Minibinder variants against UPF0125 protein CEK71_16940

The surface this binder covers is a patch of β-strands and neighbouring loops, where aromatic and aliphatic side chains lie among charged ones. It belongs to UPF0125 protein CEK71_16940 from Pseudomonadota, and the binder is a 68-residue miniprotein. Every structure and binding effect described here comes from computation, not measurement.

Target sequence: MSEPLHIEVGYATPDRQFLITVELPAPATAAAAVHASGITQQCPELAEASLNVGIFGRMVSLTQPLKDGDRVEIYRPLYHDPKEARRQRAAK

Starting binder: SPRDRVLRALRRLVRRLARRGIPVTIVDVSADPYFVSVLVRLPSGRRIFFNAPPFGDVDELEAAIRRQ

Each round makes one or more replacements in the template, the best design so far, and is compared with it. The starting binder is the first template.

1. Binder F49, in the third strand, rests against target G10, Y11, L19 and E73. Does F49→I leave binding intact? No, it is predicted to impair binding severely, and the template stays. The variant cannot be placed reliably on the target. A branched aliphatic side chain probably cannot cover the flat patch around target G10 as a ring does.

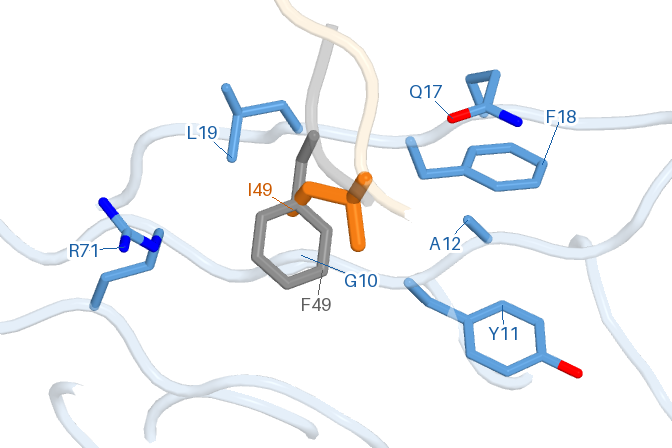
Binder F49→I near target G10, Y11 and L19, with the old side chain gray, the new one orange and target residues blue. Here and below, any dashes link polar atoms that lie close in one sampled model; the text follows the consensus of the predictions, so the two can differ.

2. F49→Y adds a hydroxyl to the same binder ring, which lies on target G10, Y11, L19 and E73. Does the binder attach better than before? No, it is predicted to attach less well, so F49 remains. Again no dependable bound arrangement emerges. The site may lack room for the hydroxyl, or a partner to repay the cost of burying it.

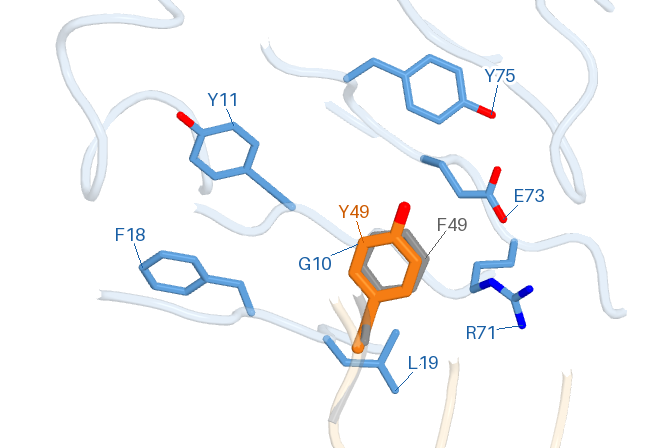
Binder F49→Y near target G10, Y11, L19 and E73.

3. Binder N51, also in the third strand, leans on target Y75. Were the binder to carry N51→Q, how would it fare? Likely better, by the prediction, and this becomes the template. Q51 grazes target A12, E73, I74, Y75 and R76. Binder D32 and Y34 gain contact with target Y75 and M59 respectively, while binder R67 loses its hydrogen bond to the target P14 backbone. The longer amide may let the binder settle more favorably around target Y75.

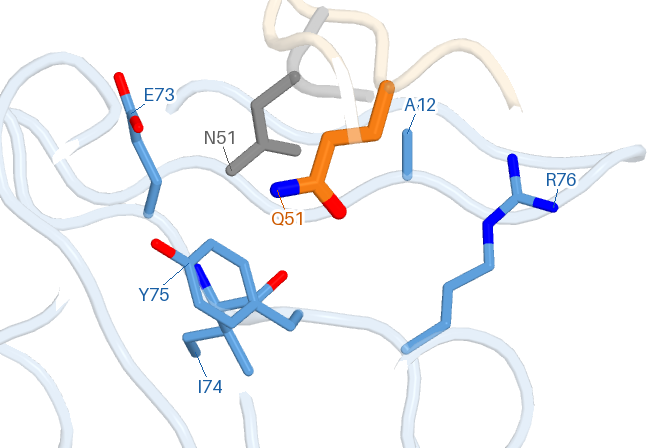
Binder N51→Q near target E73, Y75 and R76.

4. Binder F35, in a loop, contacts target Y75 and R76. Is it true that F35→Y would impair recognition? Not true; predicted recognition stays steady, and the template is unchanged. Y35 only brushes target R76, which suggests that the old ring's contacts add little overall.

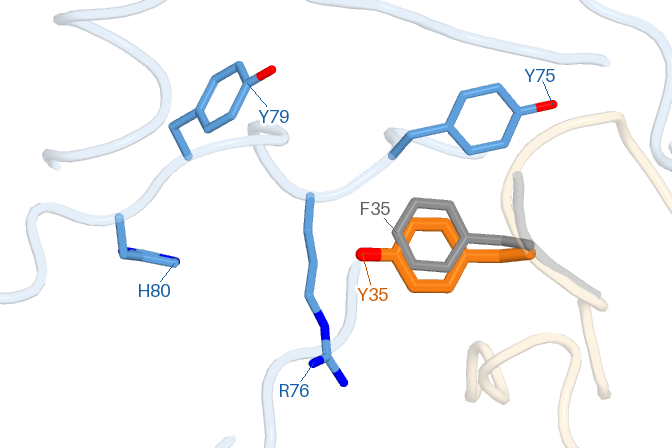
Binder F35→Y near target Y75, R76, Y79 and H80.

5. In this template, binder F49 touches target G10, Y11, L19, R71 and E73. Does the F49→D version have improved binding? No, computed binding declines sharply, and it is dropped. Its position on the target is uncertain. Aspartate removes the ring and would put a negative charge near target E73, both plausible costs.

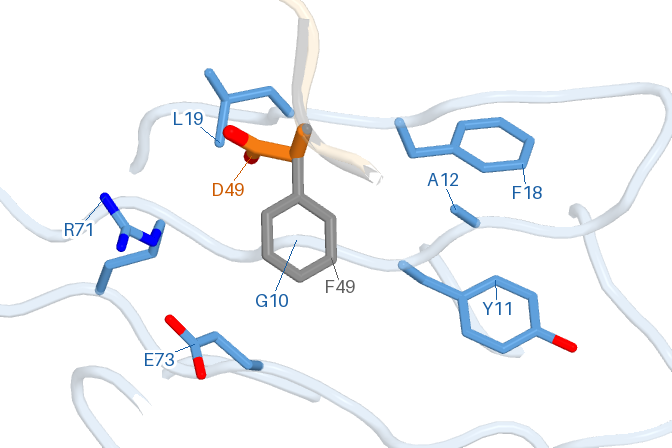
Binder F49→D, laid onto the earlier design's pose, near target G10, L19, R71 and E73.

6. F49→P puts proline in place of the binder ring that covers target G10, Y11, L19, R71 and E73. Does it leave binding intact? No, predicted binding is badly impaired, and the template stands. No trustworthy placement is found. Besides losing the aromatic surface, the strand may be distorted, since proline restricts the backbone and has no amide hydrogen to donate.

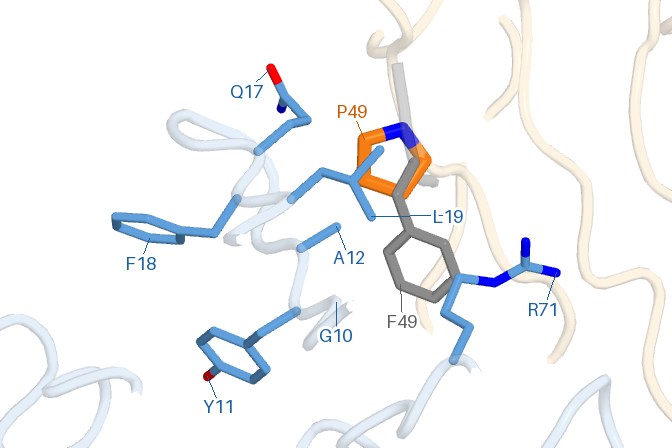
Binder F49→P, laid onto the earlier design's pose, near target G10, Y11 and L19.

7. In the binder's third strand, R47 forms a salt bridge with target E8 and lies against target L19, while Q51 lightly touches target A12 and E73 through R76. After R47→A and Q51→H together, does the binder attach better? No, it is expected to attach far less well, and neither is kept. The modelled complex is too uncertain to give new contacts. Losing the salt bridge could matter, as could a poorly fitting histidine, but the effects cannot be separated.

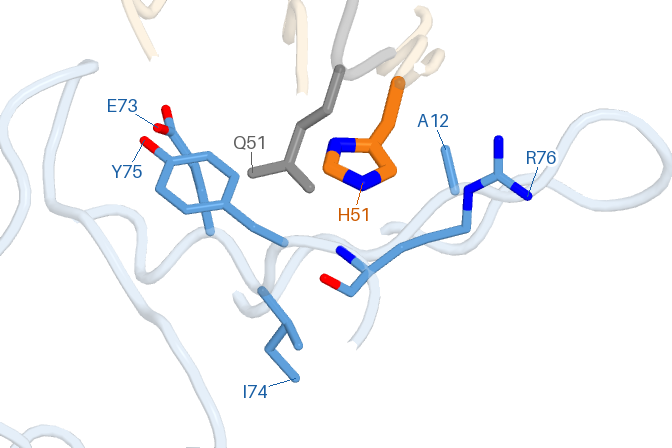
Binder Q51→H near target A12, E73, Y75 and R76.

8. Binder S37, in the second strand, just reaches target E73, and binder loop residue F55 has no lasting target contact. Were the binder to carry S37→V and F55→D, how would it fare? The prediction is better than the template, so both carry forward. V37 sits against target E73 and Y75, and D55 skims target Q88. The binder shifts: its D32 makes a backbone-to-backbone hydrogen bond with target G57, its Q51 bonds to the target R76 backbone, and its F35 meets target M59. Binder D32 and Y34 lose the contacts gained in round 3. Valine suits a strand and offers nonpolar surface, but neither replacement can be credited alone.

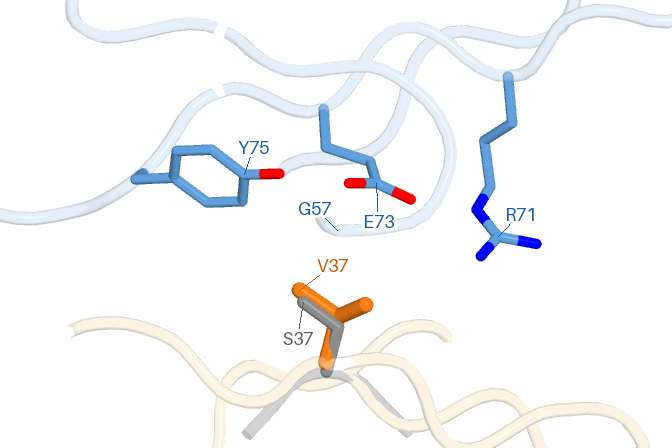
Binder S37→V near target G57, R71, E73 and Y75.

9. Binder loop residue D32 holds target G57 through that backbone hydrogen bond. Is it true that D32→T would impair recognition? Not true; predicted recognition improves, and T32 enters the template. It nestles against target G57 in place of the bond, and binder F35 leaves target M59. A neutral side chain with a methyl group may suit this target loop better than a carboxylate.

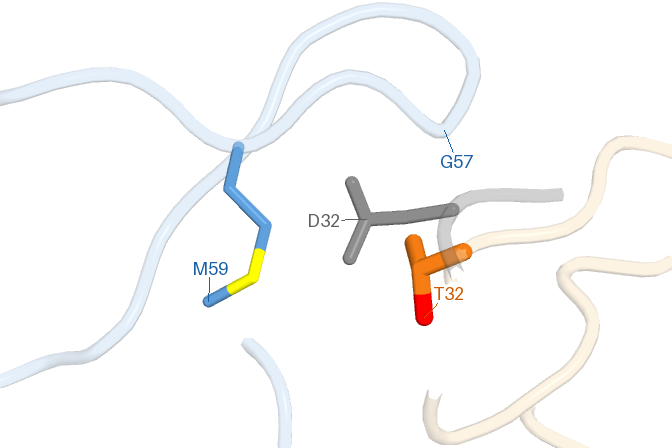
Binder D32→T near target G57 and M59.

10. Binder Q51 now lies along target Y75, R76 and L78 and hydrogen-bonds to the R76 backbone. Compared with the template, does the Q51→V version have improved binding? No, modelled binding declines, so Q51 stays. V51 contacts target Y79 instead, and binder E60 loses its salt bridge with target R76. The position seems to need glutamine's reach and hydrogen-bonding tip, both of which valine lacks.

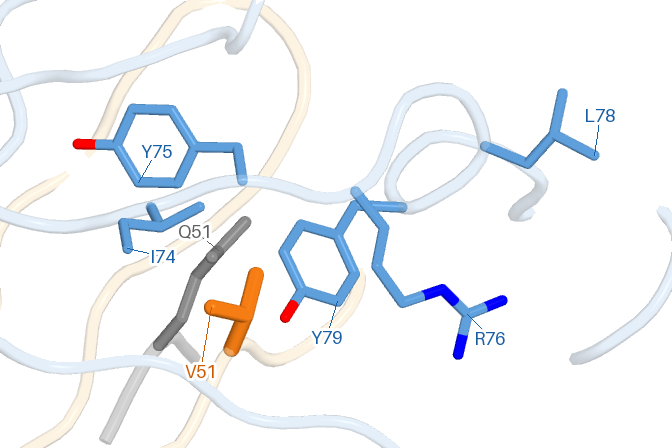
Binder Q51→V near target Y75, R76, L78 and Y79.

11. Binder T32 rests on target G57, while binder E60, in the second helix, touches target P14 and forms a salt bridge with target R76. Do T32→D and E60→D together leave binding intact? No, they are predicted to impair it, and both are set aside. D32 only grazes target G57 and M59, the shorter D60 keeps the P14 contact without the salt bridge, and binder F35 regains target M59. Undoing round 9 probably contributes, while the share due to E60→D is unclear.

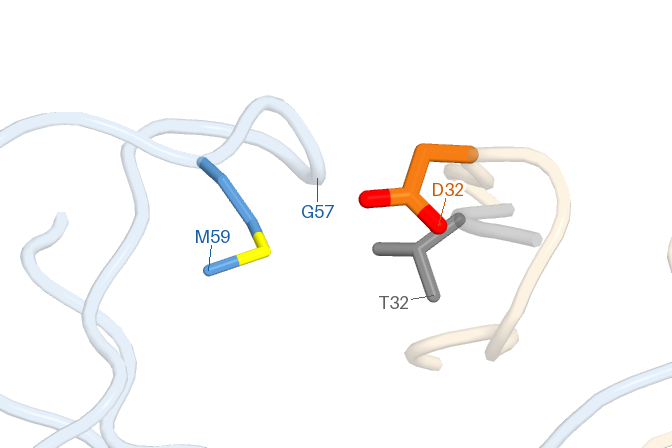
Binder T32→D near target G57 and M59, with the old binder laid onto the new pose.

12. Binder A52, in the third strand, makes glancing contact with target L78. After A52→L, does the binder attach better than before? Yes, it is predicted to attach better, and L52 joins the template. The leucine has no consistent target contact. Binder S30 gains a hydrogen bond to the target F56 backbone, while binder V37, A64 and R67 lose contact with target E73, Q17 and the D15 backbone respectively. These contacts do not explain the gain, which may be indirect.

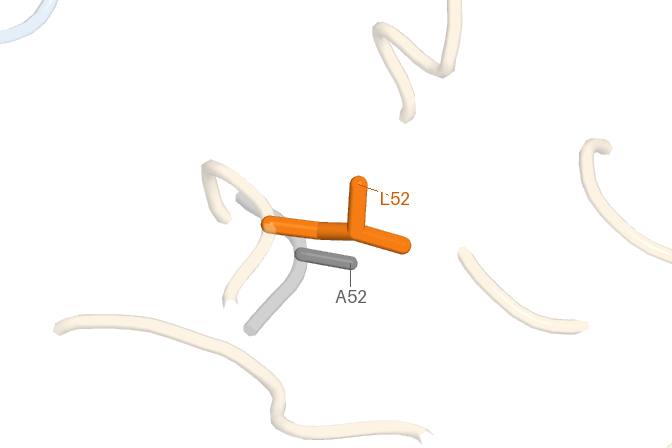
Binder A52→L, with no target residue close enough to be drawn.

13. Binder V37 presses on target Y75. Were the binder to carry V37→N, how would it fare? Far worse than the template, by the prediction, so valine is retained. N37 hydrogen-bonds to target E73 and Y75, and binder T32, F35 and F49 gain contact with target Y75, R76 and L19 respectively. However, binder Q51 loses target Y75 and its bond to the R76 backbone, and binder S30 loses its bond to target F56. The new hydrogen bonds may not repay the cost of stripping water from an amide and unsettling its neighbours.

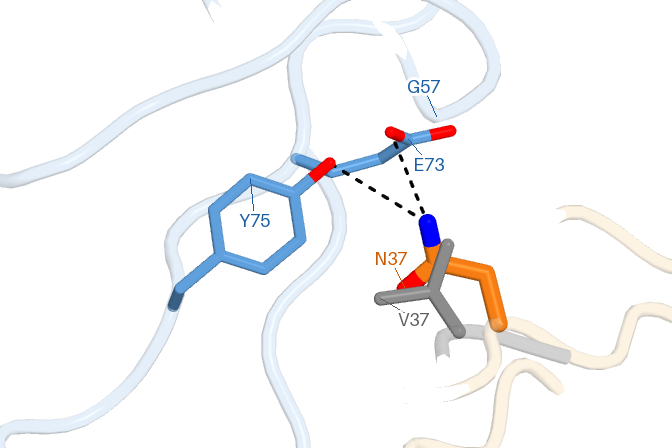
Binder V37→N near target G57, E73 and Y75.

14. Binder A64, in the second helix, lightly touches target P14 and Q17. Is it true that A64→L would impair recognition? True, predicted recognition is impaired, and alanine stays. L64 lies against target Q17 and binder F50 gains target P14, but binder T32 loses target G57. The extra bulk may tip the binder, trading contact at one edge for contact at another.

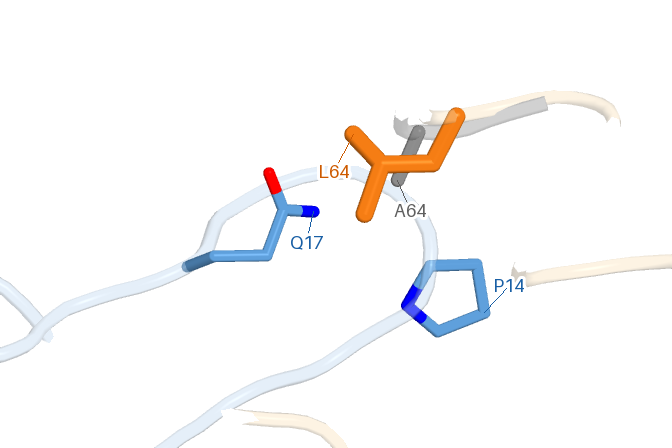
Binder A64→L near target P14 and Q17.

15. Binder D59, in the same helix, has no persistent contact with the target. Does the D59→Q version have improved binding? No, computed binding is on a par, and the template keeps D59. Q59 finds no regular partner either, so the charge here seems to matter little.

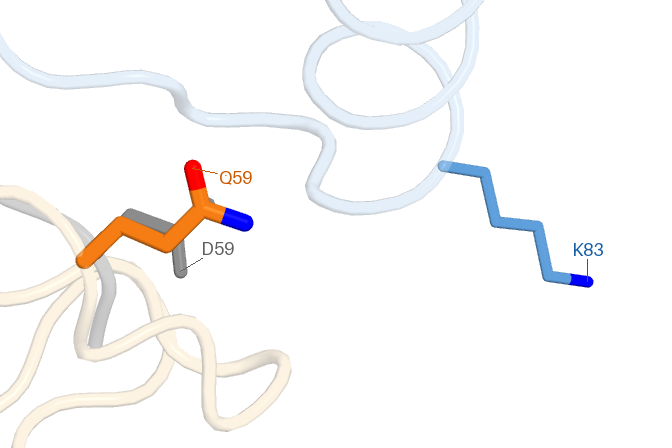
Binder D59→Q near target K83.

16. Binder loop residue F35 now sits against target Y75 and L78. Does F35→G leave binding intact? Yes, and it is predicted to improve it, giving a new template. G35 merely brushes target L78, but its neighbours engage: binder T32 meets target Y75, binder P33 meets target M59, and binder Y34 hydrogen-bonds to target N52. Binder S30 loses its bond to the target F56 backbone. Removing the ring and freeing the backbone probably lets the loop fit more closely.

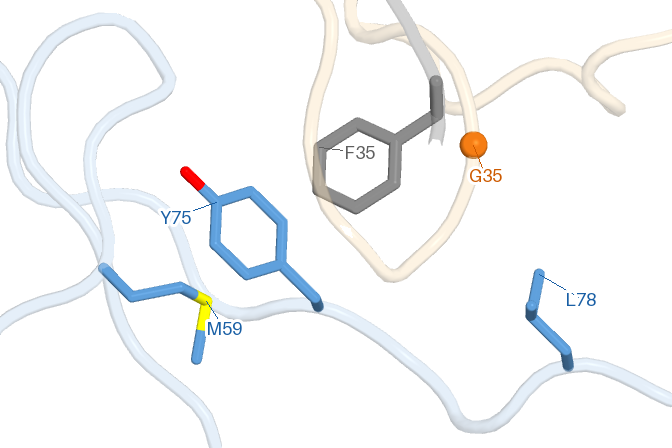
Binder F35→G near target M59, Y75 and L78.

17. Binder loop residue D55 skims E84 and R87 on a target helix. After D55→N, does the binder attach better? No, it is expected to attach about as before, and D55 stays. N55 makes no sustained target contact, suggesting that the charge and its light contacts contribute little.

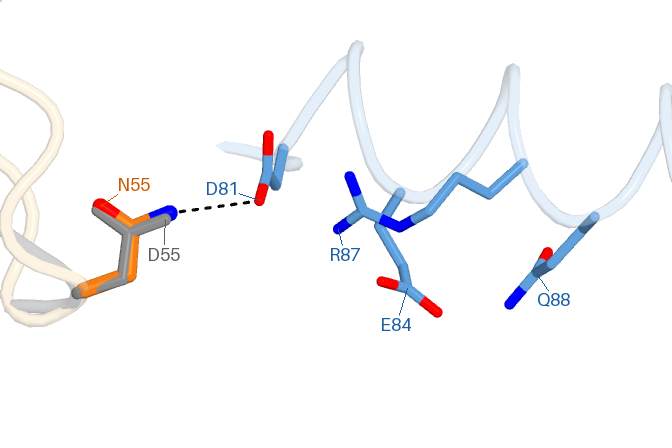
Binder D55→N near target D81, E84, R87 and Q88.

18. D55→P stiffens the same binder loop, where aspartate just reaches target E84 and R87. Were the binder to carry it, how would it fare? The prediction is on par with the template, which is kept. P55 has no stable target contact, although binder P54 now touches target L78. This position appears to be peripheral and tolerant.

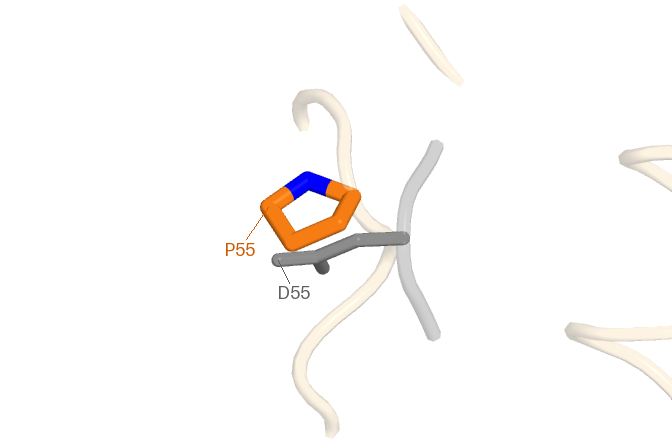
Binder D55→P, with the old binder laid onto the new pose and no target residue close enough to be drawn.

The best design overall is the template from round 16, carrying D32→T, F35→G, S37→V, N51→Q, A52→L and F55→D. It is predicted to bind far better than the start, and its interface is modelled with confidence.

Final binder: SPRDRVLRALRRLVRRLARRGIPVTIVDVSATPYGVVVLVRLPSGRRIFFQLPPDGDVDELEAAIRRQ

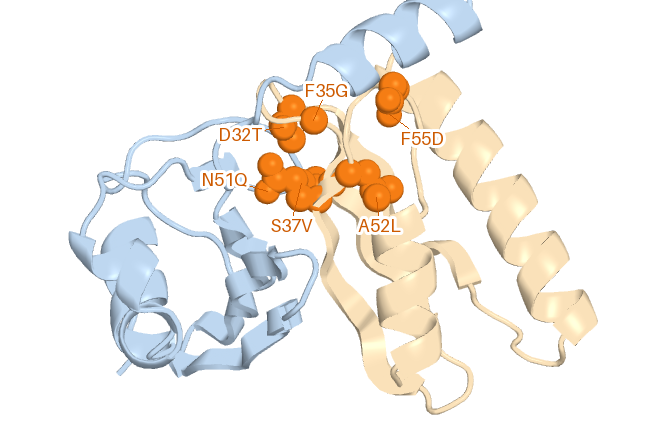
The whole final complex, with the target pale blue, the binder pale orange and side chains that differ from the start as orange spheres.

The predictions favor an interface built on the binder's strands. Binder position 49 calls for phenylalanine over target G10, Y11 and E73: tyrosine is worse, and isoleucine, aspartate and proline are far worse. Around target Y75, they favor a compact nonpolar valine at binder 37 and a glutamine at binder 51 that reaches the target R76 backbone. Asparagine at either position, or valine at 51, is best avoided.

In the binder loop near target G57 and M59, the predictions favor threonine over aspartate at 32 and glycine over an aromatic ring at 35. With these in place, binder Y34 spreads across target N52, M59, Y75, P77 and L78. Salt bridges join binder D28, R47 and D57 to target R71, E8 and R87 respectively, though none is tested alone. Leucine is preferred to alanine at binder 52 for no evident reason, whereas alanine is preferred to leucine at 64. Binder positions 55 and 59 tolerate the single replacements tried. Added bulk or extra hydrogen bonds are no guarantee here: the predictions favor side chains that fit while letting their neighbours stay seated on the target.